An exposed phenylalanine juts from a helix of the target, a DUF4258 domain-containing protein from Rhodospirillaceae, with lysine-bearing strands nearby. The binder is a nanobody of 118 residues. Every structure and binding effect described here comes from computation rather than experiment.

Target sequence: MARRNVPTPIFPAHTKRLHALVSAHDCGFKYTFHALEEMTKADILRNDVEYVLRRATVQKVEQNQFEETWNCVGSDMDERRLEIVVVAYEREIKIKIITAWVRRP

Starting nanobody: QVQLQESGGGLVQPGGSLRLSCIASGRTSDIDEQGWFRQVPGKERTFVSGIDLSTGAIYYVNSVKGRFTISRDRAKNTVYLQMNSLKPEDTAVYYCAADEDYDDDLYWGQGTQVTVSS

This is the structural model for those sequences.
């Protein structure tokens, strides 16, 4: 039986790992220079990022020569849909924010 | 306390190249990212490029991708920005920046002027 096209892949295993990581009491959040600049442009606060990541779904997983990135999508407290690109360091209980923006509908 | 010193700025023609250097001194073992910002008078500093010193991951603003290359010499505690195919819109004061692990404070150099003009 041929597999049907799925319009948007969702990564449930990565989503579970994301939530476990960011829900840890001592999870460290680290922001790149790029992330901070993009967040300032979009009026995204660090608290918005933390709120969204606890509830987000992982929608894309990419590997480059340095790291694996996850694109996490969710809504902030103001109902804006955010996309946040992260690198998870599960052993260190740490997450690095690469960039973030407000998604268009 | 980290001290940053830039060098390598100057006047070049469009299409030319410059290499900026940033030497870090002091307590450099806690730096987790180092990079470059630039500022045009009357505007905010804007991100140009950065390097994660623990992983080597490299980031660029889109307008410089393919023209600028960030690199480091770990032994000299120095980060470089090789700027090729320079354009008049690259004219700015370039600042080296460093961020410490688990700290919200950024450290800045004093800046080096880059001018791209005929």
């Amino acid at each position: 039986m041929a597999r049907r096209n799925v319009p948007t892949p969702i990564f449930p295993a990565h989503t579970k790992r994301l939530h476990a990581l960011v829900s840890a009491h001592d999870c460290g959040f680290k922001y790149t220079f790029h992330a901070l600049e993009e967040m300032t442009k979009a009026d995204i606060l660090r608290n918005d990022v933390e709120y969204v990541l606890r509830r987000a779904t992982v929608q894309k997983v990419e590997q480059n020569q340095f790291e694996e990135t996850w694109n996490c999508v969710g809504s902030d407290m103001d109902e804006r849909r955010l996309e946040i690109v992260v690198v998870a360091y599960e052993r260190e209980i740490k997450i690095k924010i690469i960039t973030a923006w407000v998604r268009r509908p | 306390q980290v001290q940053l010193q830039e060098s390598g700025g100057g006047l070049v023609q469009p299409g030319g190249s410059l290499r900026l250097s940033c030497i870090a001194s002091g307590r450099t073992s806690d730096i987790d990212e180092q990079g470059w910002f630039r500022q045009v008078p009357g505007k905010e500093r804007t991100f140009v490029s950065g390097i994660d010193l623990s992983t080597g991951a490299i980031y660029y603003v889109n307008s410089v991708k393919g023209r600028f290359t960030i690199s480091r010499d770990r032994a000299k505690n120095t980060v470089y920005l090789q700027m090729n195919s320079l354009k008049p819109e690259d004219t700015a004061v370039y600042y080296c920046a460093a961020d410490e692990d688990y700290d919200d404070d950024l450290y800045w150099g004093q800046g080096t002027q880059v001018t791209v003009s005929s």

Numbering is sequential along each chain, not by an antibody scheme. Initially, binder E33, F37, F47, A97, D99 and L106 surround that phenylalanine, target F33. Each step mutates the best binder so far, called the reference.

## Step 1

According to the prediction, D to M at position 32, Q to Y at 34 and D to G at 101 make the binder much worse at holding the target. The variant cannot be placed reliably. Methionine cannot reproduce the salt bridge from binder D32 in CDR1 to target K30, which may contribute.

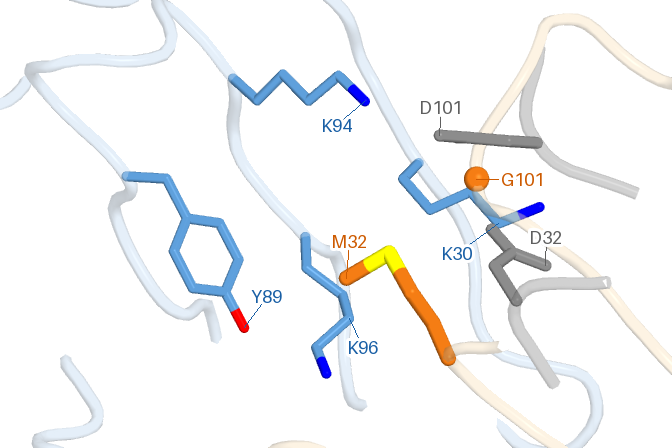
D to M at 32 and D to G at 101, with old side chains gray, new ones orange and target K30, Y89, K94 and K96 blue. In every panel, a dashed line is a polar contact in that particular model; a bond that most other predictions lack is treated as absent in the text.

## Step 2

With D to N at position 52, A to P at 57, Y to F at 102 and L to S at 106, the predicted association seems to deteriorate sharply. No dependable pose emerges. The mutations disturb a salt bridge to target K96 and nonpolar contacts with target F66 and F33, but their effects cannot be separated.

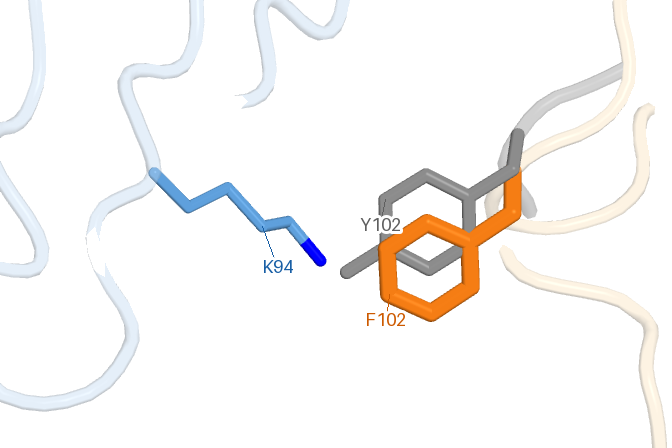
Y to F at 102 beside target K94, overlaid on the reference pose.

## Step 3

The variant with E to K at position 33, G to P at 56, A to L at 57 and L to V at 106 has a far looser predicted grip. It docks differently. Binder K33 still meets target F33 but lacks the glutamate's hydrogen bond to its backbone, and CDR2 positions 56 and 57 leave target F66.

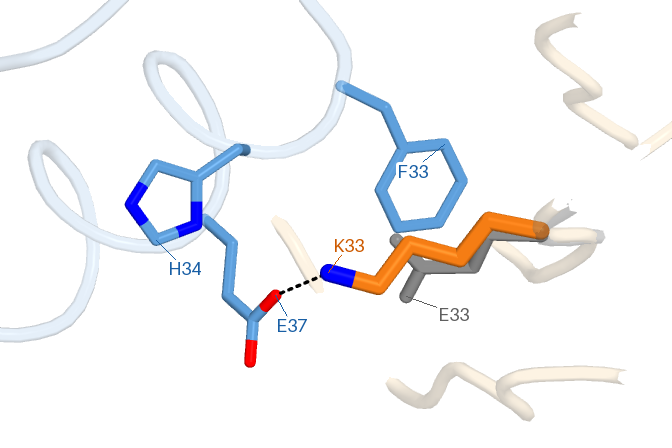
E to K at 33 near target F33, H34 and E37, with the old binder overlaid on the new pose.

## Step 4

Q to K at position 34, Y to H at 59, A to L at 98 and D to S at 104 are predicted to weaken the hold greatly. The placement is too uncertain to interpret. In the reference, binder Y59 lies against target T32 and I98 and hydrogen-bonds to E67 and K96, a span histidine may be too short to cover.

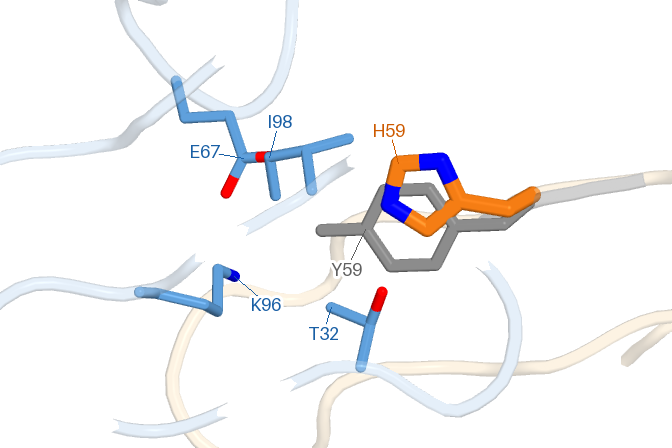
Y to H at 59 among target T32, E67, K96 and I98, overlaid on the reference pose.

## Step 5

With Q to M at position 34, D to N at 99, D to E at 103 and D to V at 104, the predicted association improves. CDR3 gives up salt bridges from position 99 to target K30 and from 104 to target R46, while binder D52 gains one to K30. Binder N99 stays against target F33, where a neutral side chain may be cheaper to bury. All four mutations enter the reference.

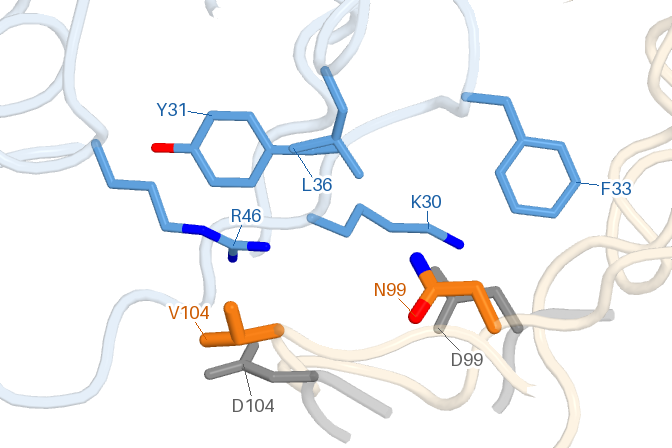
D to N at 99 and D to V at 104, with target K30, Y31, F33, L36 and R46.

## Step 6

The variant with A to T at position 57 and A to L at 98 has a much looser modelled grip. Both enlarged residues lose touch with the target, and the binder moves, breaking the backbone hydrogen bond from its F47 to target E37. One or both positions may have little spare room.

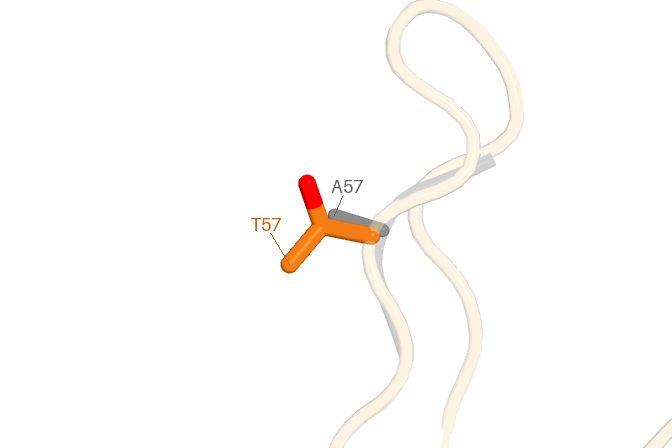
A to T at 57, with the old binder overlaid on the new pose and no target residue close enough to draw.

## Step 7

According to the prediction, A to G at position 57, E to D at 103 and V to N at 104 make the binder far worse at holding the target. Binder D103 gains a salt bridge and a backbone hydrogen bond to target R46, yet these do not rescue the variant. Glycine only grazes target F66 and may make CDR2 too flexible.

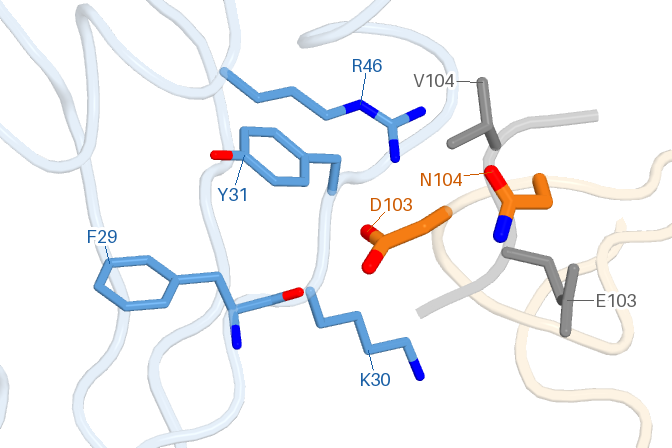
E to D at 103 and V to N at 104, with target F29, K30, Y31 and R46.

## Step 8

With E to I at position 33, Y to L at 59, A to I at 98 and N to M at 99, the computed association deteriorates badly. No reliable complex forms in the model. These nonpolar side chains cannot supply the hydrogen bonds of binder E33 and Y59, a plausible cost.

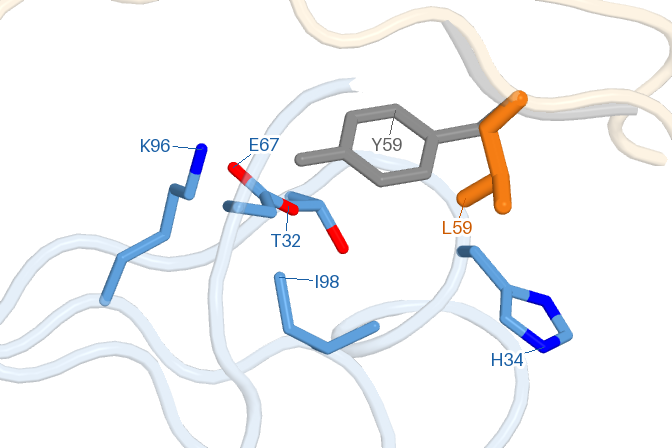
Y to L at 59 among target T32, H34, E67, K96 and I98, overlaid on the reference pose.

## Step 9

The variant with D to E at position 32, D to N at 52, Y to D at 102 and L to F at 106 has a predicted grip about as tight as before. Positions 32 and 52 lose their salt bridges to target lysines. In the shifted pose, binder D102 makes a backbone hydrogen bond with target K94, F106 stays against target F33, and framework F37 and F47 reach target L36. Gains may offset losses, and the reference stands.

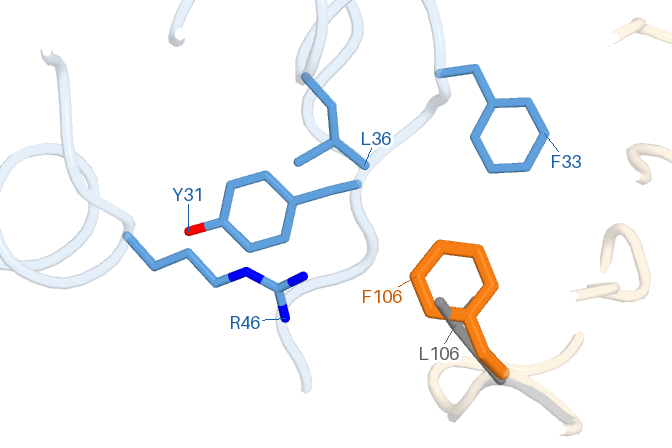
L to F at 106 near target Y31, F33, L36 and R46, with the old binder overlaid on the new pose.

## Step 10

G to S at position 35 and A to D at 57 are predicted to make the hold much weaker. The binder finds no trustworthy position. Serine adds bulk near target F33, and aspartate puts a charge where alanine met target F66; either could be unfavorable.

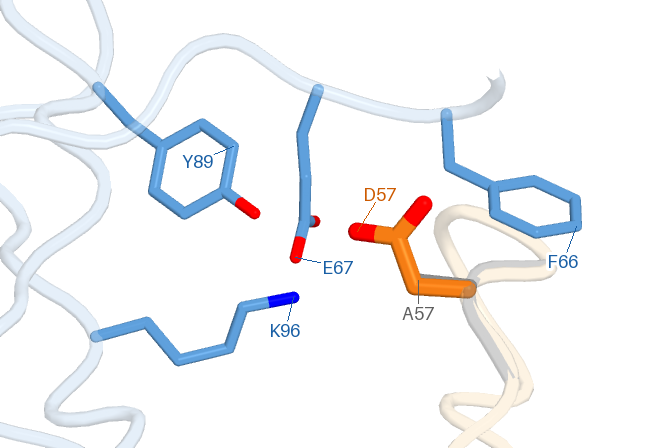
A to D at 57 near target F66, E67, Y89 and K96, overlaid on the reference pose.

## Step 11

With Y to W at position 59 and V to E at 104, the predicted association worsens greatly. Tryptophan rests against target H34 and I98 but loses the tyrosine's hydrogen bonds to E67 and K96, so a larger ring appears to be no substitute. Binder E104 adds a backbone hydrogen bond to target R46, evidently too little compensation.

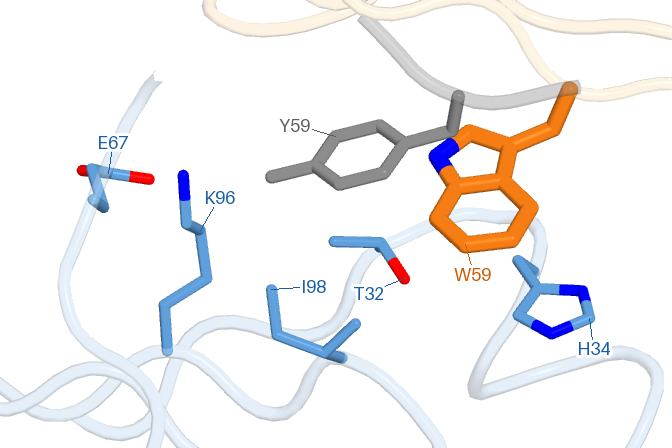
Y to W at 59 among target T32, H34, E67, K96 and I98.

## Step 12

The variant with E to V at position 100, D to R at 101 and Y to D at 102 has a tighter predicted grip. Position 101 surrenders salt bridges to target K30 and K94, but binder V100 and D102 form backbone hydrogen bonds with those same residues. The pose moves much as in step 9, bringing binder F37 and F47 onto target L36 and binder Y59 onto target F33. A better CDR3 fit along the strands may outweigh the lost charge pairs. This becomes the reference.

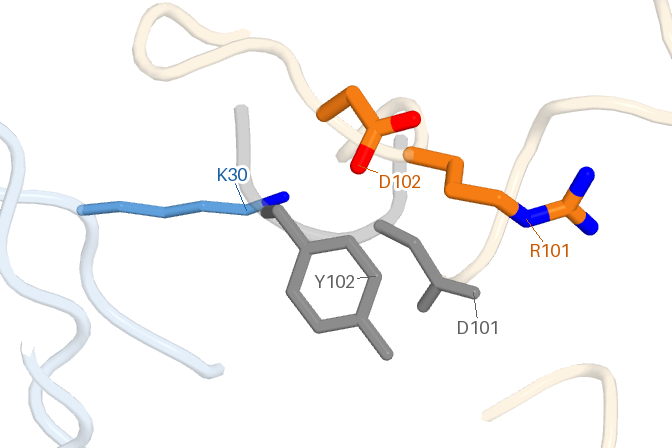
Y to D at 102 and D to R at 101, with target K30 and the old binder overlaid on the new pose.

## Step 13

According to the prediction, G to R at position 50, Y to D at 59 and L to A at 106 make the binder much worse at holding the target. Binder Y59 had covered target F33, H34 and E37, whereas aspartate merely brushes H34. Binder R50 contacts F33 and H34, but the framework loses target L36, suggesting a poorer fit around the helix.

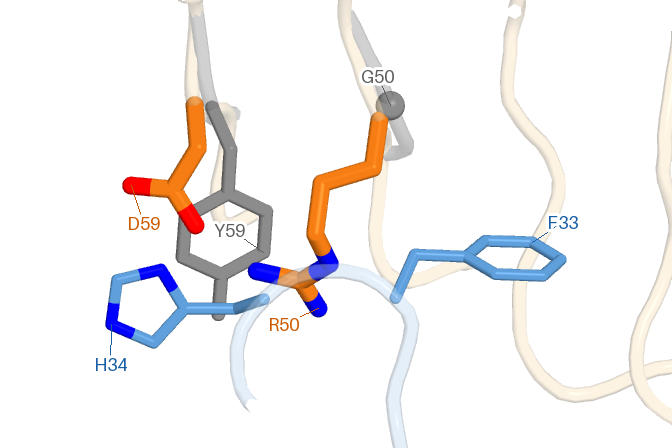
Y to D at 59 and G to R at 50 near target F33 and H34, with the old binder overlaid on the new pose.

## Step 14

With D to E at position 32 and D to N at 52, the predicted association improves. Binder D32 scarcely reached target K30, while the longer glutamate forms a salt bridge. Position 52 has no lasting target contact either way. The same pair appears in step 9 without a net gain, so its value probably depends on the surrounding residues. Both mutations are kept.

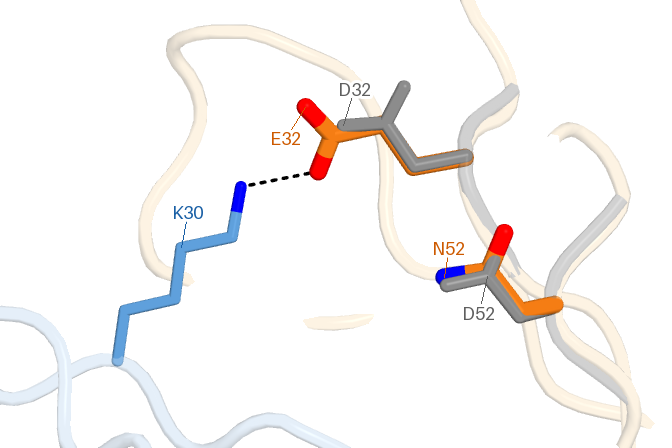
D to E at 32 and D to N at 52, with target K30.

## Step 15

The variant with E to Y at position 32, I to P at 58, Y to P at 59 and R to Q at 101 has a far looser computed grip. Binder Y32 trades the salt bridge for packing against target K30 and a hydrogen bond to the backbone of target Y31. Position 59 leaves the helix as the binder shifts, and the consecutive prolines may distort CDR2.

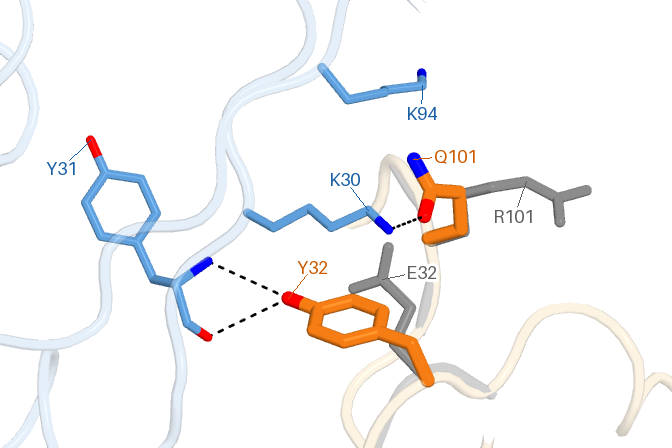
E to Y at 32 and R to Q at 101 near target K30, Y31 and K94, with the old binder overlaid on the new pose.

## Step 16

Y to P at position 59, D to E at 102 and V to T at 104 are predicted to weaken the hold severely. Binder P59 still touches target F33, H34 and E37, E102 retains the backbone bond to target K94, and T104 lies against target G28, F29 and K30. These contacts do not explain the drop, though proline may strain the binder.

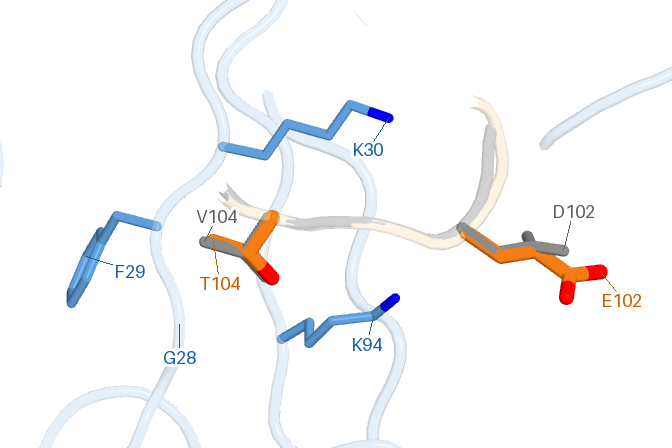
V to T at 104 and D to E at 102, with target G28, F29, K30 and K94.

## The resulting design

The best design combines the mutations of steps 5, 12 and 14. It is predicted to bind far better than the starting nanobody, with a confidently modelled interface.

Final nanobody: QVQLQESGGGLVQPGGSLRLSCIASGRTSDIEEMGWFRQVPGKERTFVSGINLSTGAIYYVNSVKGRFTISRDRAKNTVYLQMNSLKPEDTAVYYCAANVRDEVDLYWGQGTQVTVSS

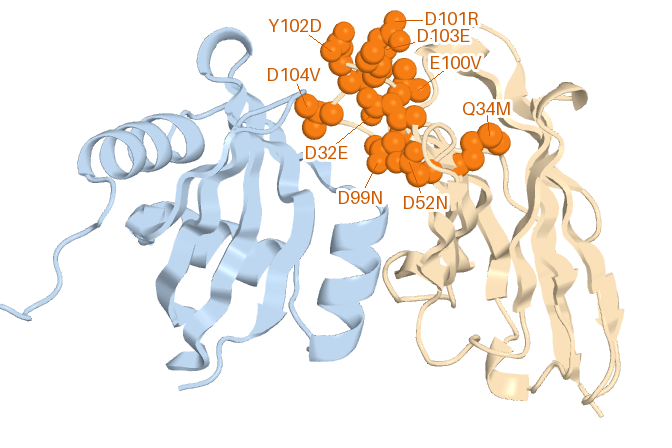
The final complex, with the target pale blue, the binder pale orange and side chains that differ from the start as orange spheres.

The predictions favor an aromatic and nonpolar cradle for target F33, built from binder F37, F47, Y59 and L106 and extending to target L36. Binder E33 hydrogen-bonds to the backbone of F33, and binder Y60 makes a backbone bond with target E37.

Along the strands, they favor a glutamate at binder position 32, long enough to reach target K30, and a CDR3 anchored through backbone hydrogen bonds: binder N99 to target Y31, V100 and E103 to K30, and D102 to K94. Binder V104 adds a small nonpolar contact with target G28 and K94.

They disfavor replacing binder E33, A57, Y59 or A98: every variant that does so fares far worse, although always with other mutations present. Nor do they reward simply matching each basic target residue with an acid, since two of the three improvements give up CDR3 salt bridges.